Biochemist: The target is the molybdopterin synthase sulfur carrier subunit from Pseudomonadota: MKVSVRLFGALSEYADPPQLELEVADGARIAEVRAGLRERLLATSPGFKEGLLRVSAFADSRRVLRDEDPVPGDGQLAILPPVSGG

The starting antibody Fv, numbered sequentially along each chain, is: VH: QVQLVQSGAEVKKPGSSVKVSCKASGGSSGLGSIHWVRQAPGQGLEWMGIIITPVGSAYYNQRFKGRVTITADESTSTAYMELSSLRSEDTAVYYCARRNPSNIFNHGFAVWGQGTLVTVSS VL: DIVMTQTPLSLSVTPGQPASISCRSSQSLLEANGFNSLHWYLQKPGQSPQLLIYEATNRASGVPDRFSGSGSGTDFTLKISRVEAEDVGVYYCMQRYQHPTTFGQGTKLEIK

This is the structural model for those sequences.
């Protein structure tokens, strides 16, 4: 299935428009999307800091998703880095 | 606050090239991705392209048919836009712009350079 | 290309009265997570554009609360609840949903 991931914060500096399309298996979970996104970002930016991706949260239009959650049926996701205080 | 400061006004002849610089200062997150937008006298805003940092890739509005080249030098926090084969209709103010790195939800252009007037006259 | 159509193209308002500017896109700007990739700018005479509203409804830092944005999908509105003299200039909507980024034609706001 095709998944579209909208990039926010520092992650948005890795694509323009700030969105990446990925291919994942049908029935995939968020963990598989995170792994695919990691591969894509490392392929296009060897200096990519993987820690940013590890601490960022995926969301759909309703809620934040955990790595064990299924990919939404419409394949539409956002990824949000942690919000700094201040 | 990050600020974008552009190079000064230029007068060019048709057929020549111009290279406009855009230097970022006052931020802690480096240059970021820099968009270029132009505005002909009395006209609206026209997006020219972007340099995506840290990927190093540039994307262009196809209306310029390969006449625009956008680059960045991270060591000096400076982006450049070069427009070649200048025509009189390229007379415009050229802006650089970027998002505010402090607001993760804001994909709008929150920071703009002061603009660079390029006049192309025969 | 996504075409951004603004109406009206010119607006003359008595100070203290409301103003409303419409922006219509040729295709949906609705993103994942429910945001819309639609932004509003004001260009005051002789100045660079300044961001007013991002993601259709959010005021940028320092923008007075008399400015508000609404809409989703293809139809968006910028409202000024009470126009002041400093609001004079040209208003632009912009999509950042897909390449190329495009702007509306602009709406010139003047004081009567």
């Amino acid at each position: 299935m095709k998944v579209s991931v909208r990039l926010f914060g520092a992650l948005s500096e890795y694509a323009d428009p700030p969105q990446l399309e990925l291919e994942v298996a049908d029935g995939a979970r968020i963990a598989e999307v995170r792994a695919g996104l990691r591969e894509r970002l490392l392929a296009t930016s060897p200096g990519f800091k993987e820690g940013l991706l590890r601490v960022s949260a995926f969301a759909d239009s309703r809620r934040v998703l955990r790595d064990e959650d299924p990919v939404p049926g419409d394949g539409q996701l956002a990824i949000l880095p942690p919000v700094s205080g201040g | 606050q990050v600020q974008l400061v552009q190079s000064g006004a230029e007068v060019k002849k048709p057929g020549s090239s111009v290279k406009v610089s855009c230097k970022a200062s006052g931020g802690s997150s480096g240059l970021g991705s820099i968009h270029w937008v132009r505005q002909a006298p009395g006209q609206g805003l026209e997006w020219m392209g972007i340099i995506i940092t840290p990927v190093g890739s540039a994307y262009y509005n196809q209306r310029f048919k390969g006449r625009v080249t956008i680059t960045a030098d991270e060591s000096t926090s400076t982006a450049y836009m070069e427009l070649s084969s200048l025509r009189s209709e390229d007379t415009a103010v050229y802006y650089c712009a970027r998002r505010n790195p402090s607001n993760i939800f804001n994909h709008g252009f929150a920071v703009w350079g002061q603009g660079t007037l390029v006049t192309v006259s025969s | 290309d996504i075409v951004m159509t603004q109406t009206p193209l010119s607006l003359s308002v008595t100070p203290g009265q409301p103003a409303s500017i419409s922006c219509r896109s040729s295709q949906s700007l609705l993103e994942a997570n429910g945001f819309n990739s639609l932004h509003w700018y004001l260009q005051k005479p002789g100045q660079s554009p300044q961001l007013l509203i991002y993601e259709a409804t959010n005021r940028a830092s320092g923008v007075p609360d008399r400015f508000s944005g609404s809409g989703s999908g293809t139809d968006f509105t910028l409202k000024i609840s009470r126009v002041e003299a400093e609001d004079v200039g040209v208003y632009y909507c912009m999509q950042r949903y897909q390449h190329p980024t495009t702007f509306g034609q602009g709406t010139k706001l003047e004081i009567k």

Structural biologist: Every structure and outcome we discuss is a computed prediction, not a laboratory measurement.

Biochemist: With H: and L: marking the antibody's heavy and light chains, and no prefix for the target, how does the variant with H:Gly32→Lys and L:His99→Tyr fare?

Structural biologist: It ranks lower than the start, which remains the baseline. H:Gly32 only grazes the target's Glu13, while L:His99 hydrogen-bonds to Asp16 and rests against Pro17. The variant cannot be placed reliably, so neither swap can be singled out.

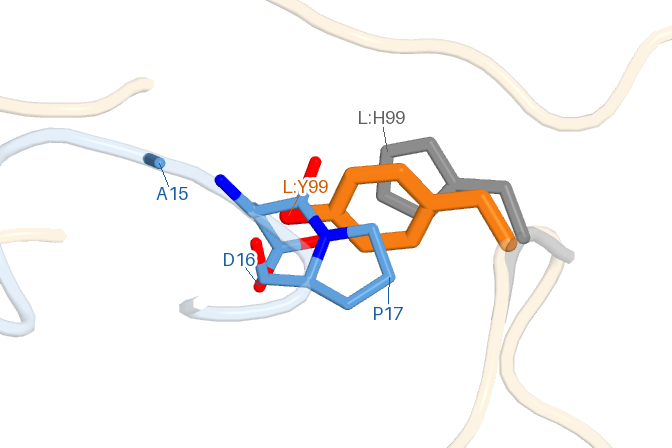
L:His99→Tyr, overlaid on the earlier pose, with the old side chain gray, the new one orange and target Ala15, Asp16 and Pro17 blue. These views use one predicted model apiece and draw its polar contacts as dashes; the description keeps to bonds found in a majority of the models.

Biochemist: What about H:Ser33→Thr with H:Thr53→Arg?

Structural biologist: That is a far poorer predicted binder. H:Ser33 hydrogen-bonds to Glu13 through both backbone and side chain, and H:Thr53 just brushes that glutamate. Extra bulk might disturb this arrangement, but there is no dependable pose to confirm it.

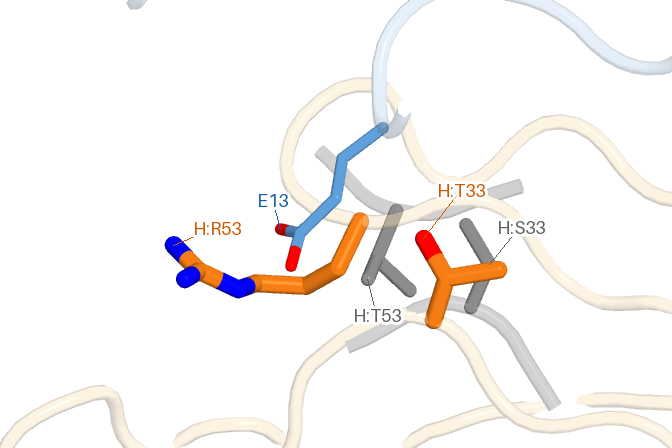
H:Ser33→Thr and H:Thr53→Arg with target Glu13.

Biochemist: And L:Asn33→Leu with L:His99→Ser?

Structural biologist: It ranks higher and becomes the baseline. L:Asn33 lies against Ala78, and leucine extends that contact to Ala59 and Asp60. Meanwhile, L:Ser99 gives up the histidine's hydrogen bonds to Asp16. A nonpolar side chain plausibly suits the alanine patch, though the paired swaps leave the credit undecided.

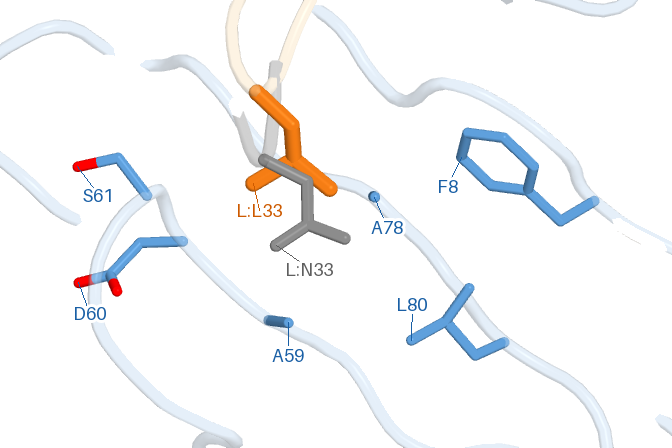
L:Asn33→Leu with target Phe8, Ala59, Asp60 and Ala78.

Biochemist: What does L:Glu31→Phe do?

Structural biologist: The ranking hardly moves, so the baseline stays. Phenylalanine loses the glutamate's salt bridge to Arg6 but lies against Arg6 and Gln19, and the L:Tyr97 backbone gains a hydrogen bond to Gln19. These contacts may offset the lost charge pair.

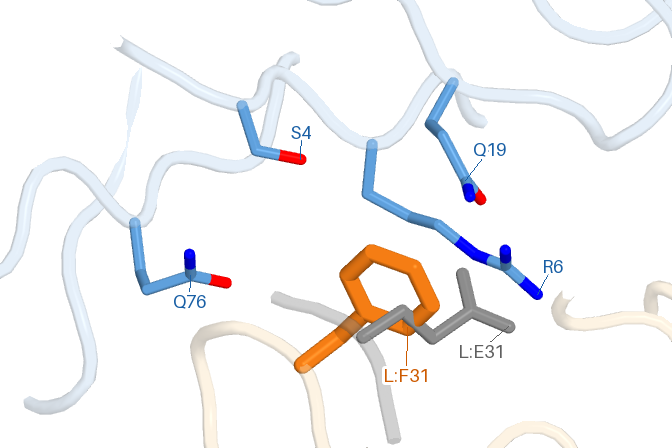
L:Glu31→Phe with target Ser4, Arg6, Gln19 and Gln76.

Biochemist: How about L:Tyr97→Phe?

Structural biologist: It ranks about the same and is not kept. Tyrosine skims Pro17 and Gln19, whereas phenylalanine skims Arg6 and Pro17, and L:Ala32 picks up Ala78. The hydroxyl seems to matter little at this edge.

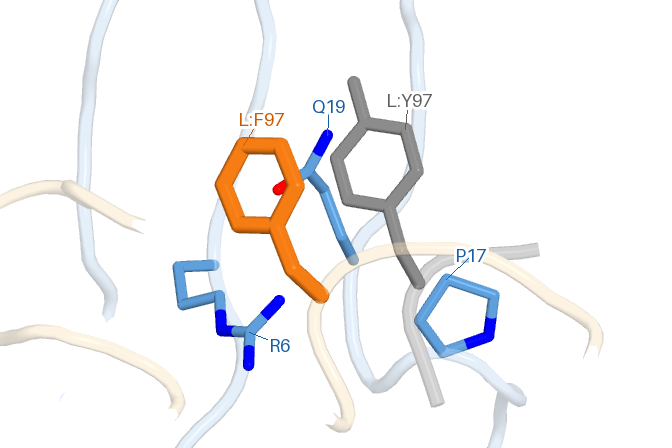
L:Tyr97→Phe with target Arg6, Pro17 and Gln19.

Biochemist: Where does H:Ser33→Arg rank?

Structural biologist: Lower than the baseline. Serine's hydrogen bonds to Glu13 give way to a bond to the Ser12 backbone and a salt bridge with Asp16. The pose shifts, H:Arg99 loses its packing and salt bridge with Glu13, and H:Ile52 leaves Tyr14. The long side chain appears to reach new partners at the expense of the network around Glu13.

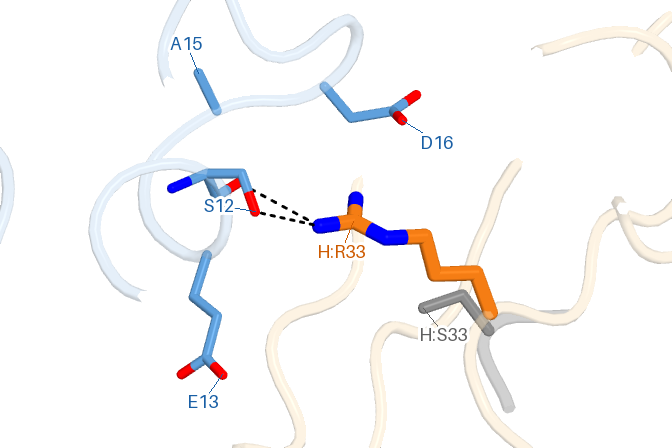
H:Ser33→Arg, with the old binder overlaid on the new pose, beside target Ser12, Glu13, Ala15 and Asp16.

Biochemist: What happens with L:Glu31→Gln and L:Arg96→Lys?

Structural biologist: The variant is roughly level with the baseline, which stands. Glutamine stays against Arg6, with a hydrogen bond replacing the salt bridge. Lysine keeps the arginine's salt bridge to Asp16 but not its contact with Pro18. Both polar partners remain engaged, which probably explains the tolerance.

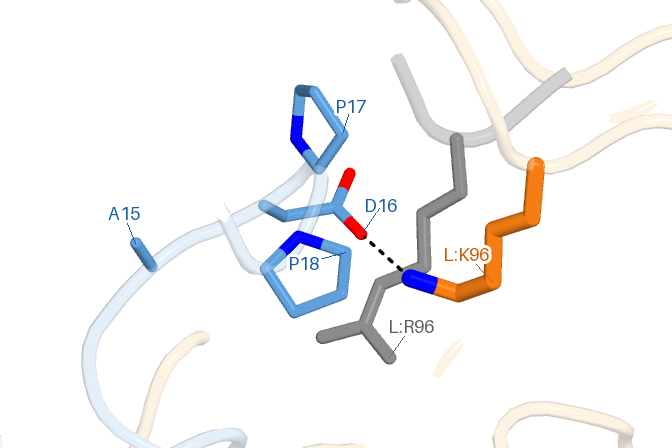
L:Arg96→Lys with target Ala15, Asp16, Pro17 and Pro18.

Biochemist: And L:Gln98→Trp?

Structural biologist: This gives a poorer predicted binder. Either side chain makes only glancing contact with Pro17, so the contacts don't explain the drop.

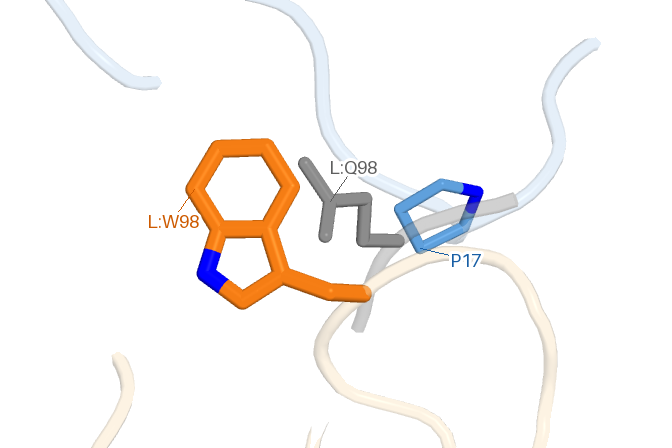
L:Gln98→Trp with target Pro17.

Biochemist: How does H:Ile52→Leu fare?

Structural biologist: It is a far better predicted binder and becomes the baseline. Isoleucine sits against Tyr14 and Ala15, leucine against Ala15 alone, and H:Arg98 gains a salt bridge with Glu13. The two side chains are equal in size, but leucine branches farther from the backbone. That shape may let the loop settle more comfortably, although the contacts alone hardly account for so large a gain.

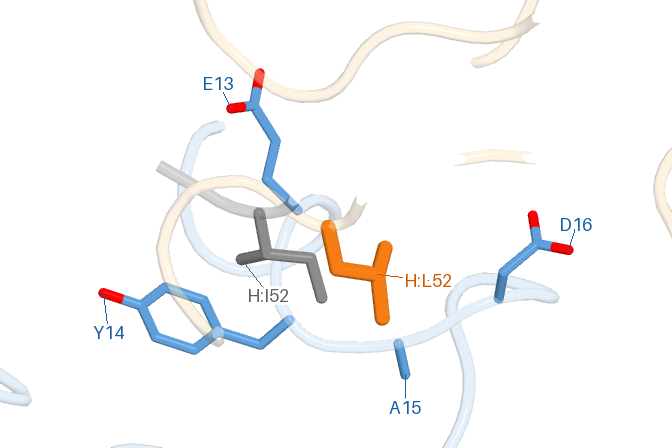
H:Ile52→Leu with target Glu13, Tyr14, Ala15 and Asp16.

Biochemist: What about H:Leu52→Ile together with L:Ser99→Glu?

Structural biologist: That ranks far lower. Isoleucine touches Tyr14 and Asp16 as well as Ala15, and H:Val55 reaches Ser45, but H:Arg98 loses its salt bridge and H:Ile104 leaves Pro81. Where L:Ser99 scarcely meets Asp16 and Pro17, glutamate presses on both, putting like charges close together. Repulsion from Asp16 may contribute, but giving up the leucine could explain the fall by itself.

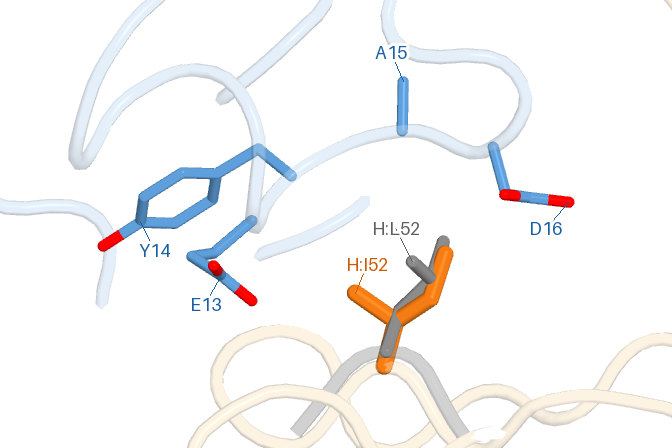
H:Leu52→Ile with target Glu13, Tyr14, Ala15 and Asp16.

Biochemist: And H:Leu52→Trp with L:Ser99→Leu?

Structural biologist: The pair makes a far poorer predicted binder. In the baseline, H:Leu52 rests on Ala15 and L:Ser99 lies at the fringe of Asp16 and Pro17. Larger residues could crowd this stretch of the target, but the variant's placement is too uncertain to tell.

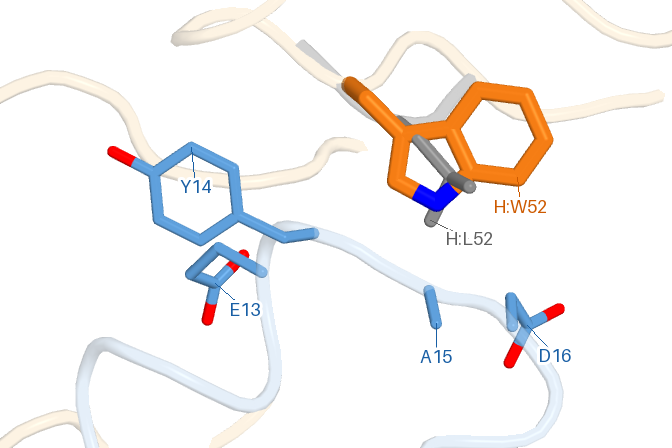
H:Leu52→Trp with target Glu13, Tyr14, Ala15 and Asp16.

Biochemist: What comes of L:Glu31→Tyr?

Structural biologist: Its rank is essentially unchanged, so glutamate stays. Tyrosine trades the salt bridge to Arg6 for packing against both Arg6 and Phe8. The H:Arg98 salt bridge to Glu13 also disappears, which suggests it is dispensable.

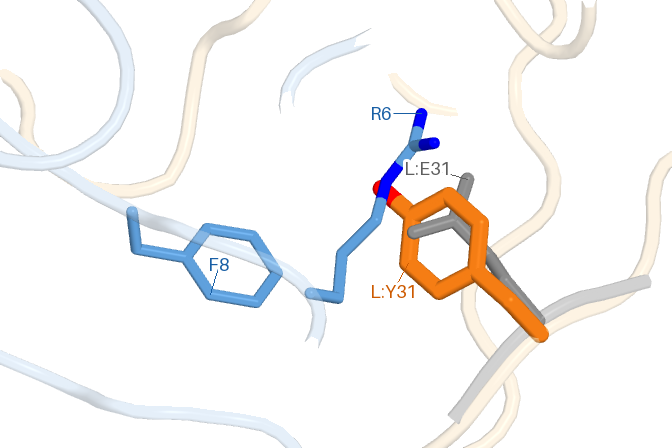
L:Glu31→Tyr with target Arg6 and Phe8.

Biochemist: How about H:Leu52→Asn?

Structural biologist: It ranks lower. Asparagine keeps the Ala15 contact and adds Glu13, while H:Tyr59 meets Asp16. It resembles leucine in outline, but its amide makes no hydrogen bond to the target, so partly burying a polar group may carry an unrepaid cost.

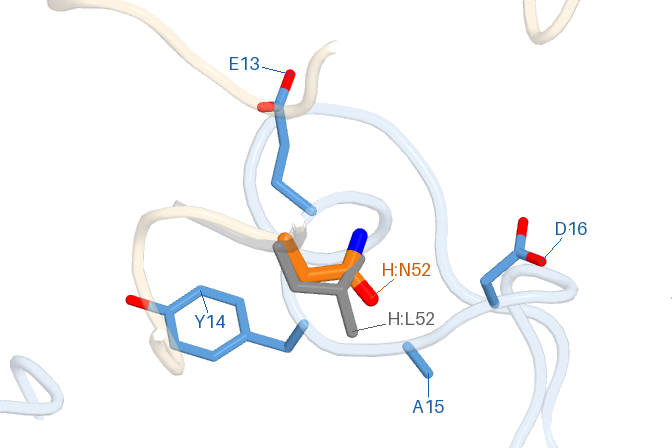
H:Leu52→Asn with target Glu13, Tyr14, Ala15 and Asp16.

Biochemist: Where does H:Ile50→Lys with L:Ala32→Asn rank?

Structural biologist: Far lower than the baseline. Lysine adds a salt bridge to the isoleucine's contact with Asp16. L:Ala32 leans on Leu77, whereas asparagine hydrogen-bonds to that residue's backbone and touches Gln76. H:Tyr59 and L:Ser99 also engage Asp16. However, H:Ser33 loses its bond to the Glu13 backbone, H:Arg98 its salt bridge, and H:His107 its contact with Pro18. Stripping water from the new polar groups may cost more than their bonds return, though either swap could be responsible.

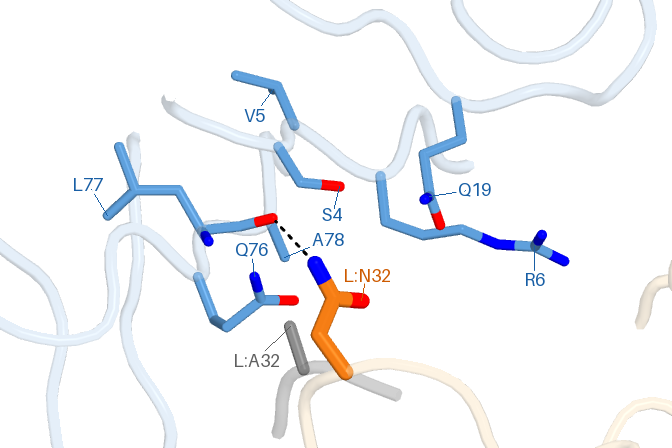
L:Ala32→Asn with target Arg6, Gln76, Leu77 and Ala78.

Biochemist: What about L:Glu31→Tyr with L:Phe35→Met?

Structural biologist: This is a better predicted binder, and both swaps enter the baseline. Tyrosine again exchanges the Arg6 salt bridge for packing on Arg6 and Phe8, and H:Arg98 again loses its bridge to Glu13. Methionine contacts Phe8, as the phenylalanine does. Since tyrosine alone makes no real difference, the gain points to methionine, by itself or in partnership with it. A flexible side chain may fit around Phe8 better than a rigid ring.

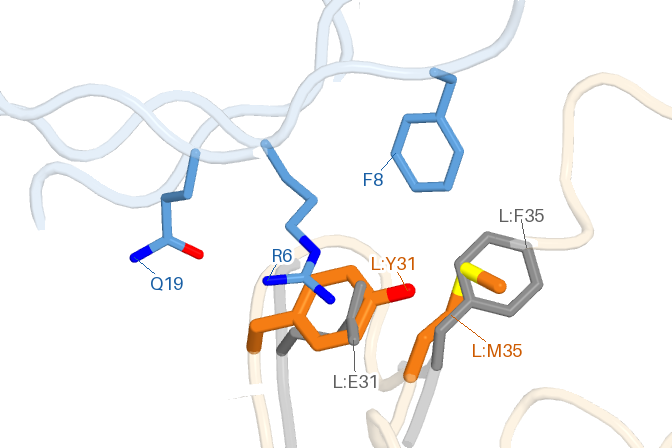
L:Glu31→Tyr and L:Phe35→Met with target Arg6, Phe8 and Gln19.

Biochemist: And H:Gly32→Lys with H:Pro54→Leu?

Structural biologist: It ranks about level, and neither swap is kept. Lysine firms up glycine's faint contact with Glu13. Leucine preserves proline's packing on Glu13 and Tyr14 and its backbone hydrogen bond to Ser45. H:Ser33 loses its bond to the Glu13 backbone and H:His107 leaves Arg6, so gains and losses may cancel.

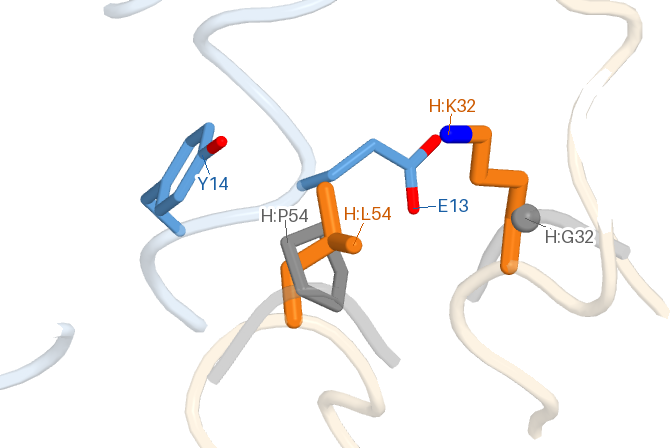
H:Pro54→Leu and H:Gly32→Lys with target Glu13 and Tyr14.

Biochemist: What does H:His107→Tyr do?

Structural biologist: It yields a far poorer predicted binder. Histidine nestles among Arg6, Phe8 and Pro18 and hydrogen-bonds to the Leu7 backbone. Tyrosine bonds to the backbones of Leu7 and Phe8 and touches Phe8, Ser12 and Pro18, but loses Arg6. The larger ring may fit this niche badly, though the contacts don't explain the size of the drop.

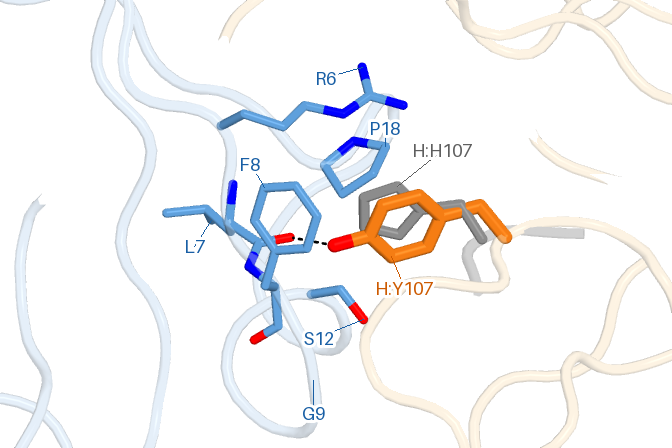
H:His107→Tyr with target Arg6, Leu7, Phe8, Ser12 and Pro18.

Biochemist: Which design ranks highest overall?

Structural biologist: The one carrying H:Ile52→Leu, L:Glu31→Tyr, L:Asn33→Leu, L:Phe35→Met and L:His99→Ser. It is a far better predicted binder than the start, and its interface is modelled with confidence.

Its sequence is: VH: QVQLVQSGAEVKKPGSSVKVSCKASGGSSGLGSIHWVRQAPGQGLEWMGIILTPVGSAYYNQRFKGRVTITADESTSTAYMELSSLRSEDTAVYYCARRNPSNIFNHGFAVWGQGTLVTVSS VL: DIVMTQTPLSLSVTPGQPASISCRSSQSLLYALGMNSLHWYLQKPGQSPQLLIYEATNRASGVPDRFSGSGSGTDFTLKISRVEAEDVGVYYCMQRYQSPTTFGQGTKLEIK

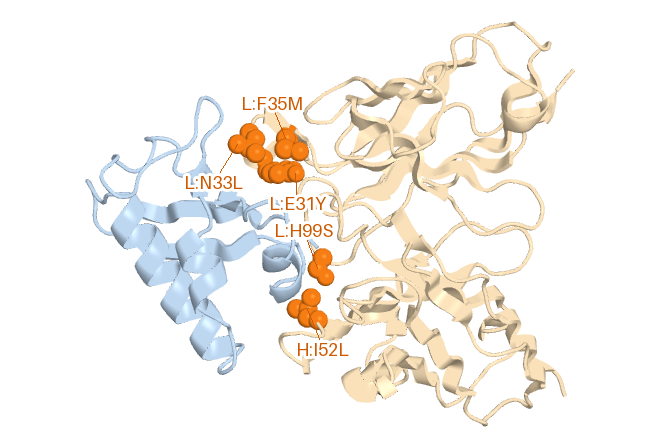
The whole final complex, with the target pale blue, the binder pale orange and side chains that differ from the start as orange spheres.

Biochemist: So what does this target want from a binder?

Structural biologist: The predictions favor largely nonpolar cover around Phe8 and the nearby Ala59 and Ala78, supplied by H:Phe105, L:Tyr31, L:Leu33 and L:Met35. Over Ala15, they favor H:Leu52 above both isoleucine and asparagine, so shape seems to count as well as hydrophobicity.

They also favor keeping small H:Ser33 and positive H:Arg99 on Glu13, H:His107 against the Leu7 backbone, and a positive residue at L:96 facing Asp16. The backbone bond from H:Ile104 to Gly9 persists too, although H:Arg99, H:Ile104 and H:Phe105 are never swapped, so their importance is inferred from contacts. L:31 accepts charged, polar or aromatic side chains, and L:97 takes tyrosine or phenylalanine.

The swaps to avoid are arginine at H:33, tyrosine at H:107 and tryptophan at L:98. Lysine at H:50, tryptophan at H:52 and bulky or acidic residues at L:99 are suspect, but appear only in pairs. Extra hydrogen bonds and salt bridges often accompany a lower rank here, and the predictions favor side chains that fit while leaving the polar network of H:Ser33, H:Arg99 and H:His107 intact.